Student: What surface does this minibinder cover on its target, an EthD domain-containing protein from Kroppenstedtia?

The target is: MFKTVGIYKSMNNPRDFEKFYISEFMPRMLRLPGVIEMKISKLTPTQLPNQDSDLQEINLIVETYYESADTLKQLMTTEEGQKIASLLVSQGQEKVGAFVAQEYKVQNVRQLKENHDC

The starting binder is: SSSDDEIEFLEMMQTVLEIVMLFLKVVLKILKKARKKVEEEIRKGGDNDDLKRKLRMLEKMKREVLRMMRYVEEEMRELKREKRERKEQ

Tutor: Its first helix lies along a helical stretch of the target, from Ala69 to Val89, and reaches the target's strand residues Phe2 and Val100. All structures and outcomes here are computed predictions, with no measurements behind them.

Student: What does T15Y do in the binder?

Tutor: Thr15 rests against target Ala69 and Lys73. The mutation brings a large predicted loss. No reliable binding pose emerges, probably because the ring is too bulky here.

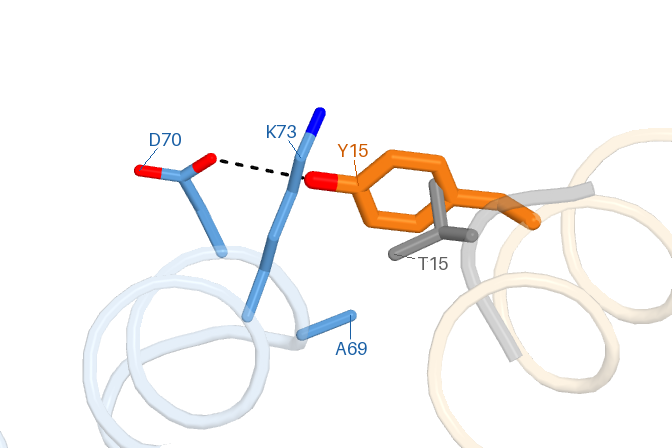
T15Y is shown with the old side chain gray, the new one orange, and target Ala69, Asp70 and Lys73 blue. These views use one predicted model apiece and draw its polar contacts as dashes; the text counts only contacts that most of the models share.

Student: And D50A?

Tutor: Asp50, in the binder's second helix, has no lasting target contact. Predicted binding is essentially unchanged. Alanine makes no contact either and is not kept.

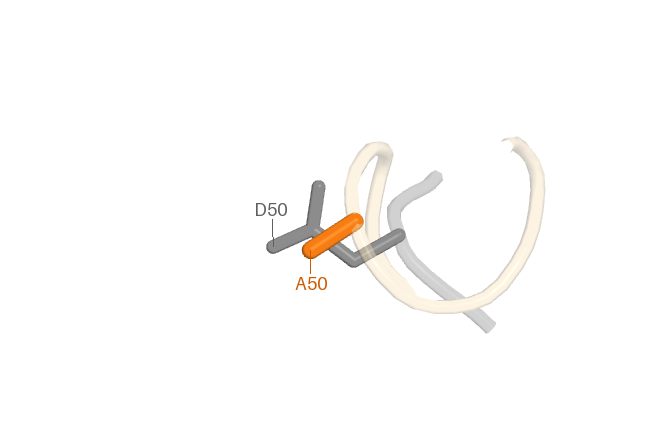
D50A is shown with no target residue nearby.

Student: What about I19H?

Tutor: Ile19 sits against target Leu72 and Lys73. This mutant is expected to be a much weaker binder. Its placement becomes uncertain, suggesting that a polar ring cannot replace this hydrophobic packing.

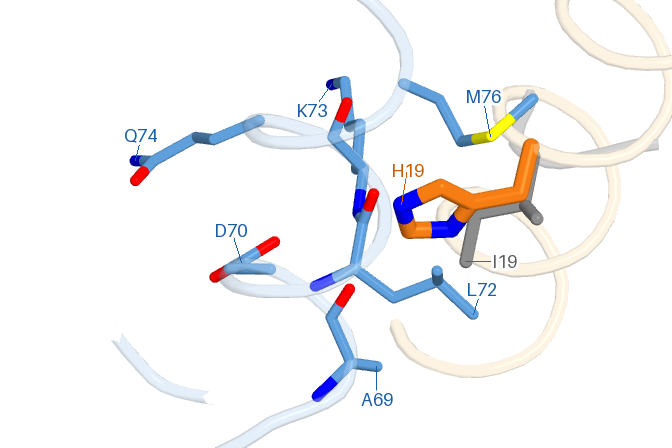
I19H is overlaid on the earlier pose, near target Leu72, Lys73 and Met76.

Student: How does D49G fare?

Tutor: Binder Asp49 makes no steady contact with the target. There is no clear predicted gain or loss. Glycine also stays out of the interface, and the starting sequence remains the working design.

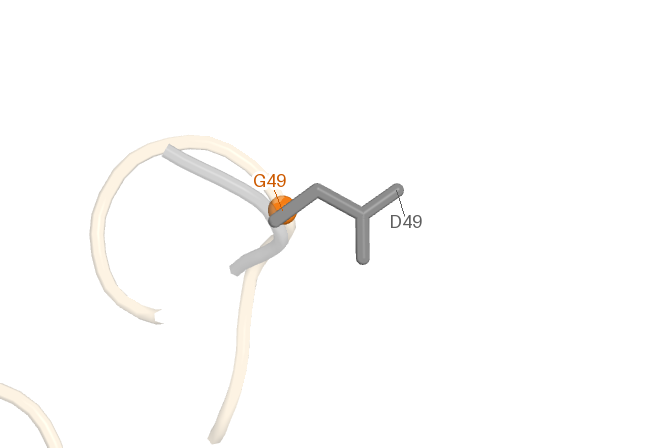
D49G is shown with no target residue in range.

Student: What happens with E18A+L22I+V27F?

Tutor: Glu18 forms a salt bridge with target Lys73, Leu22 meets target Met76 and Thr77, and Val27 touches target Val89. The combination is predicted to impair binding severely, leaving no dependable pose. Alanine cannot make the salt bridge, but any of the three mutations could be responsible.

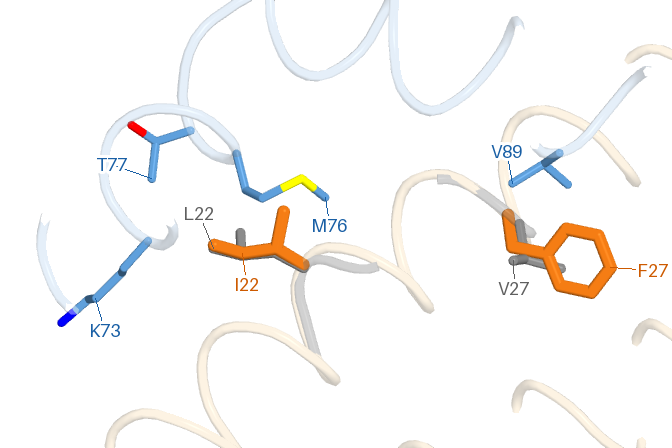
L22I and V27F are overlaid on the earlier pose, beside target Lys73, Met76, Thr77 and Val89.

Student: And L22H by itself?

Tutor: It replaces the leucine lying against target Met76 and Thr77, and gives a far poorer predicted binder. The complex is no longer well defined. Leucine's nonpolar side chain probably suits the methionine better than histidine does.

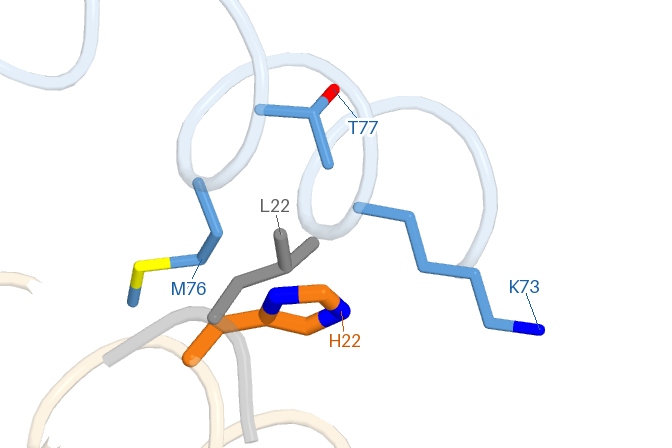
L22H appears with target Lys73, Met76 and Thr77.

Student: What about M12L+V20I+M57R?

Tutor: Met12 nestles against target Phe2 and Ala69, while binder Val20 and Met57 have no regular target partners. The result is a predicted gain, and this becomes the working design. Leu12 only grazes the same pair, and Ile20 and Arg57 make no steady contact. The contacts don't explain the gain, and no single mutation can take credit.

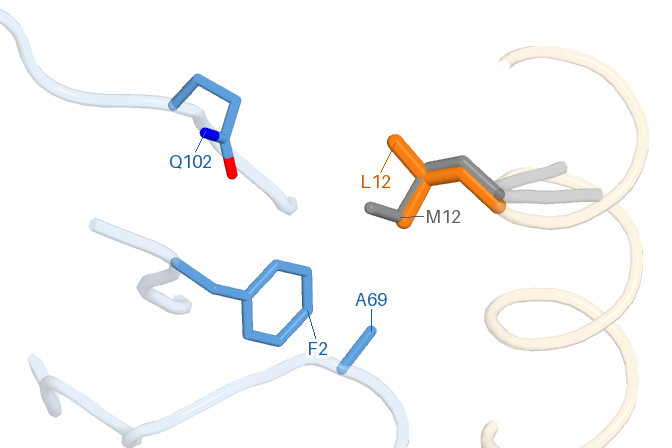
M12L appears with target Phe2, Ala69 and Gln102.

Student: What does T15K do?

Tutor: Thr15 still lies against target Ala69 and Lys73. Lysine is predicted to weaken binding sharply. No convincing pose remains, perhaps because the long side chain crowds the site and brings positive charge near target Lys73.

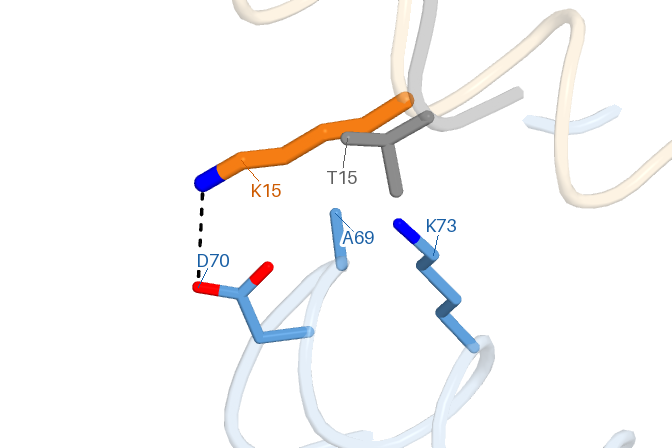
T15K is shown beside target Ala69, Asp70 and Lys73.

Student: And L12V+T15V+I30F?

Tutor: Leu12 brushes target Phe2 and Ala69, Thr15 meets target Ala69 and Lys73, and Ile30 covers target Ser86 and Val89. The predicted loss is large. Val12 loses steady contact, Val15 keeps threonine's partners, and Phe30 now touches target Val89 and Ser90. Too little reach at 12 or too much bulk at 30 could contribute.

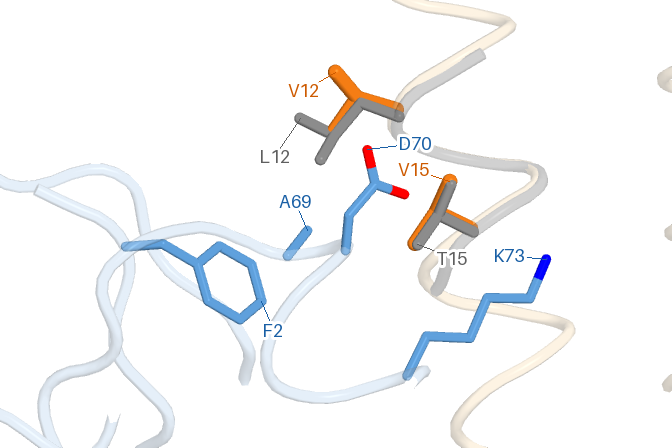
T15V and L12V appear with target Phe2, Ala69, Asp70 and Lys73.

Student: How about E18R+L22A+K29M?

Tutor: Glu18 pairs with target Lys73, Leu22 contacts target Met76 and Thr77, and Lys29 hydrogen-bonds to target Gln82. A much weaker binder is expected, and it cannot be placed with confidence. Charge repulsion, reduced packing and the lost hydrogen bond are all plausible causes.

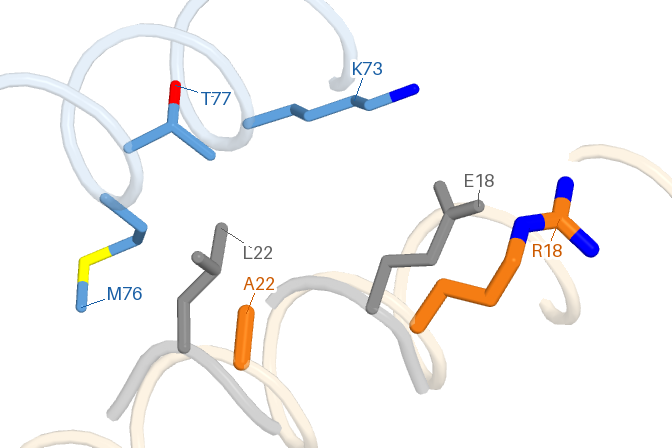
L22A and E18R are shown near target Lys73, Met76 and Thr77.

Student: What does L12Y do?

Tutor: Leu12 makes only glancing contact with target Phe2 and Ala69. Tyrosine is predicted to improve binding and joins the working design. It packs against both and reaches target Gln102, while binder Ile19 gains contact with target Ala69. The aromatic ring likely fills space that leucine leaves open.

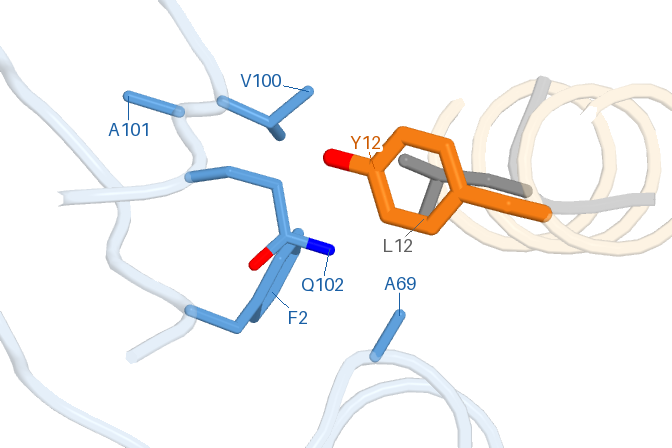
L12Y is shown among target Phe2, Ala69, Val100 and Gln102.

Student: And I30V?

Tutor: Ile30 lies over target Ser86 and Val89. The mutant is a better predicted binder, so valine is carried forward. It touches the same residues, so the contacts offer no explanation, though a smaller side chain may fit more easily.

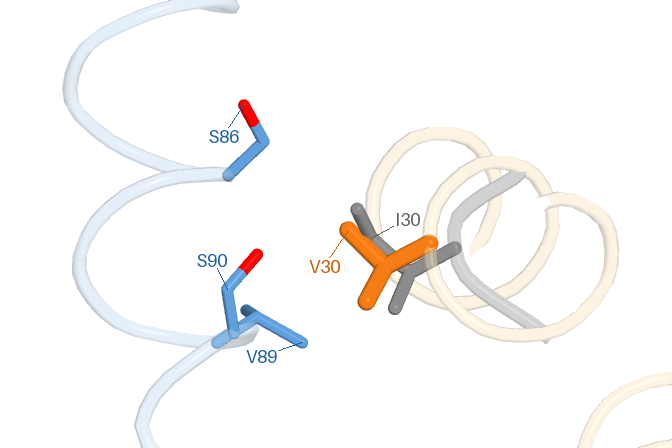
I30V appears with target Ser86, Val89 and Ser90.

Student: What about E6L+M61R+R84L?

Tutor: Binder Glu6 and Arg84 lack steady target contacts, and Met61 just brushes target Glu94. Predicted binding stays about level, so the working design stands. Arg61 forms a salt bridge with that loop glutamate, but such pairs may add little when exposed to water.

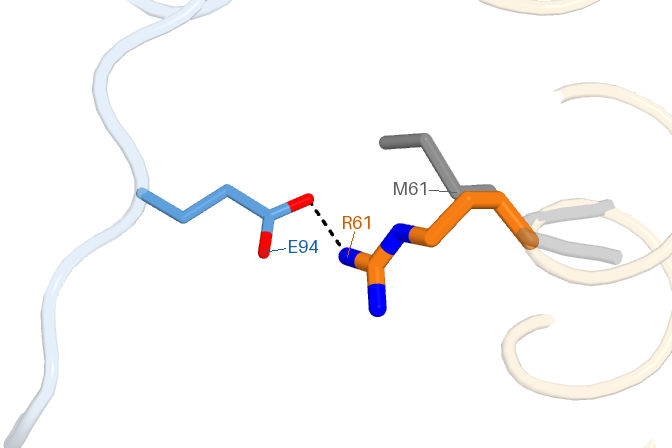
M61R is shown with target Glu94.

Student: How does T15I+I19V+V27F fare?

Tutor: Thr15 now touches target Ala69, Asp70 and Lys73, hydrogen-bonding to the aspartate. Ile19 meets target Ala69, Leu72 and Lys73, and Val27 meets target Val89. Together the mutations are predicted to weaken binding. Ile15 keeps the packing without the hydrogen bond, Val19 loses target Ala69, and Phe27 retains target Val89. Either missing interaction might matter, but neither is isolated.

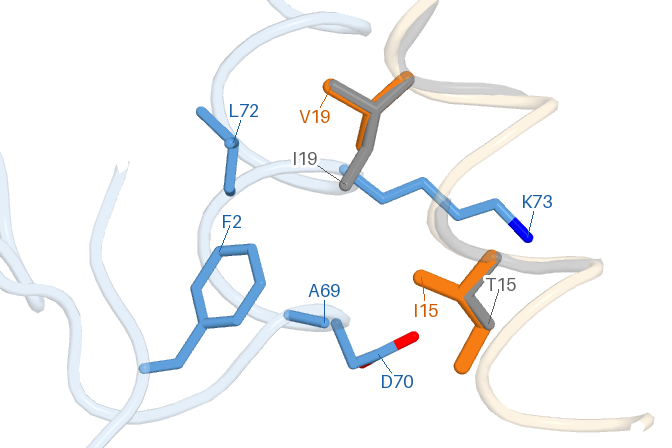
T15I and I19V appear with target Ala69, Asp70, Leu72 and Lys73.

Student: And L22V+F23S+M61I?

Tutor: Leu22 rests on target Met76 and Thr77, Phe23 spans target Met76 and Val89, and Met61 skims target Glu94. This is a large predicted loss, with no trustworthy pose. Shrinking two neighbouring side chains probably strips hydrophobic surface from the middle of the interface.

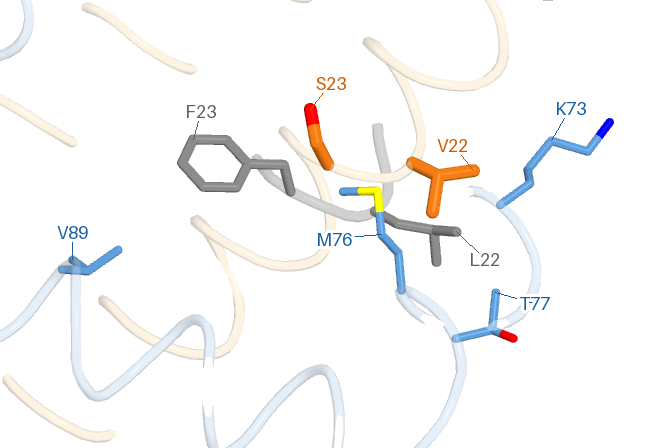
L22V and F23S are shown beside target Lys73, Met76, Thr77 and Val89.

Student: What happens with Y12S+L22Y+R57H?

Tutor: Tyr12 sits against target Phe2 and Ala69, Leu22 against target Met76 and Thr77, and binder Arg57 has no steady target partner. The mutant is a far poorer predicted binder, and its docking is unresolved. Serine may leave a gap at 12 while tyrosine crowds 22, but their effects cannot be separated.

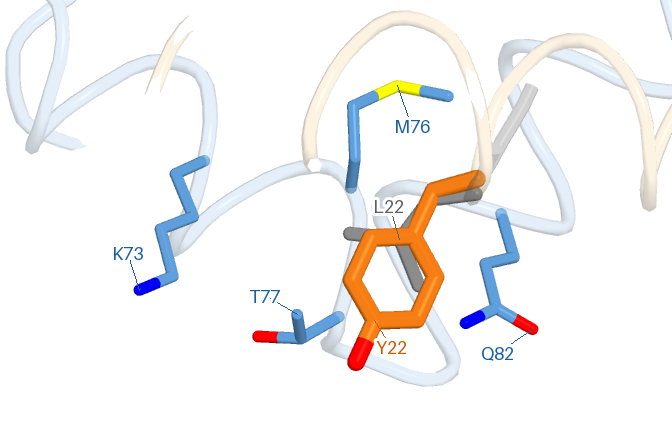
L22Y appears with target Lys73, Met76, Thr77 and Gln82.

Student: Which design comes out best?

Tutor: The one carrying M12Y+V20I+I30V+M57R. It has a confidently modelled interface and is expected to be a much stronger binder than the start.

Its sequence is: SSSDDEIEFLEYMQTVLEIIMLFLKVVLKVLKKARKKVEEEIRKGGDNDDLKRKLRRLEKMKREVLRMMRYVEEEMRELKREKRERKEQ

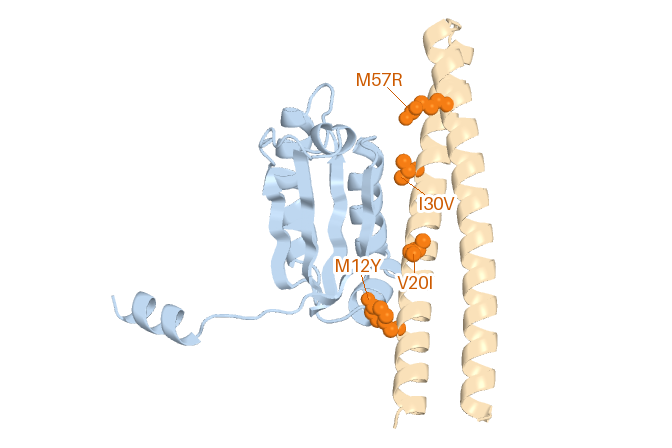
The final complex shows the target in pale blue and the binder in pale orange, with side chains that differ from the start as orange spheres.

Student: So what does this target want from a binder?

Tutor: The predictions favor a mostly hydrophobic helix face with closely fitted side chains. At one end, binder Tyr12 lays an aromatic ring against target Phe2 and Ala69, and Val16 covers target Val100. Small, polar Thr15 hydrogen-bonds to target Asp70, and acidic Glu18 pairs with target Lys73, although neither bond's value is isolated.

In the middle, nonpolar binder Ile19, Leu22 and Phe23 cover the patch around target Leu72 and Met76. Further along, compact binder Val26, Val27 and Val30 follow the target helix from Gln82 to Val89, with valine preferred to isoleucine at 30.

The predictions argue against tyrosine or lysine at binder position 15 and histidine at 19 or 22. Every mutant replacing Leu22, alone or in combination, shows a large predicted loss, so that leucine is worth keeping. Mutations away from the interface, at 49 and 50, make little predicted difference.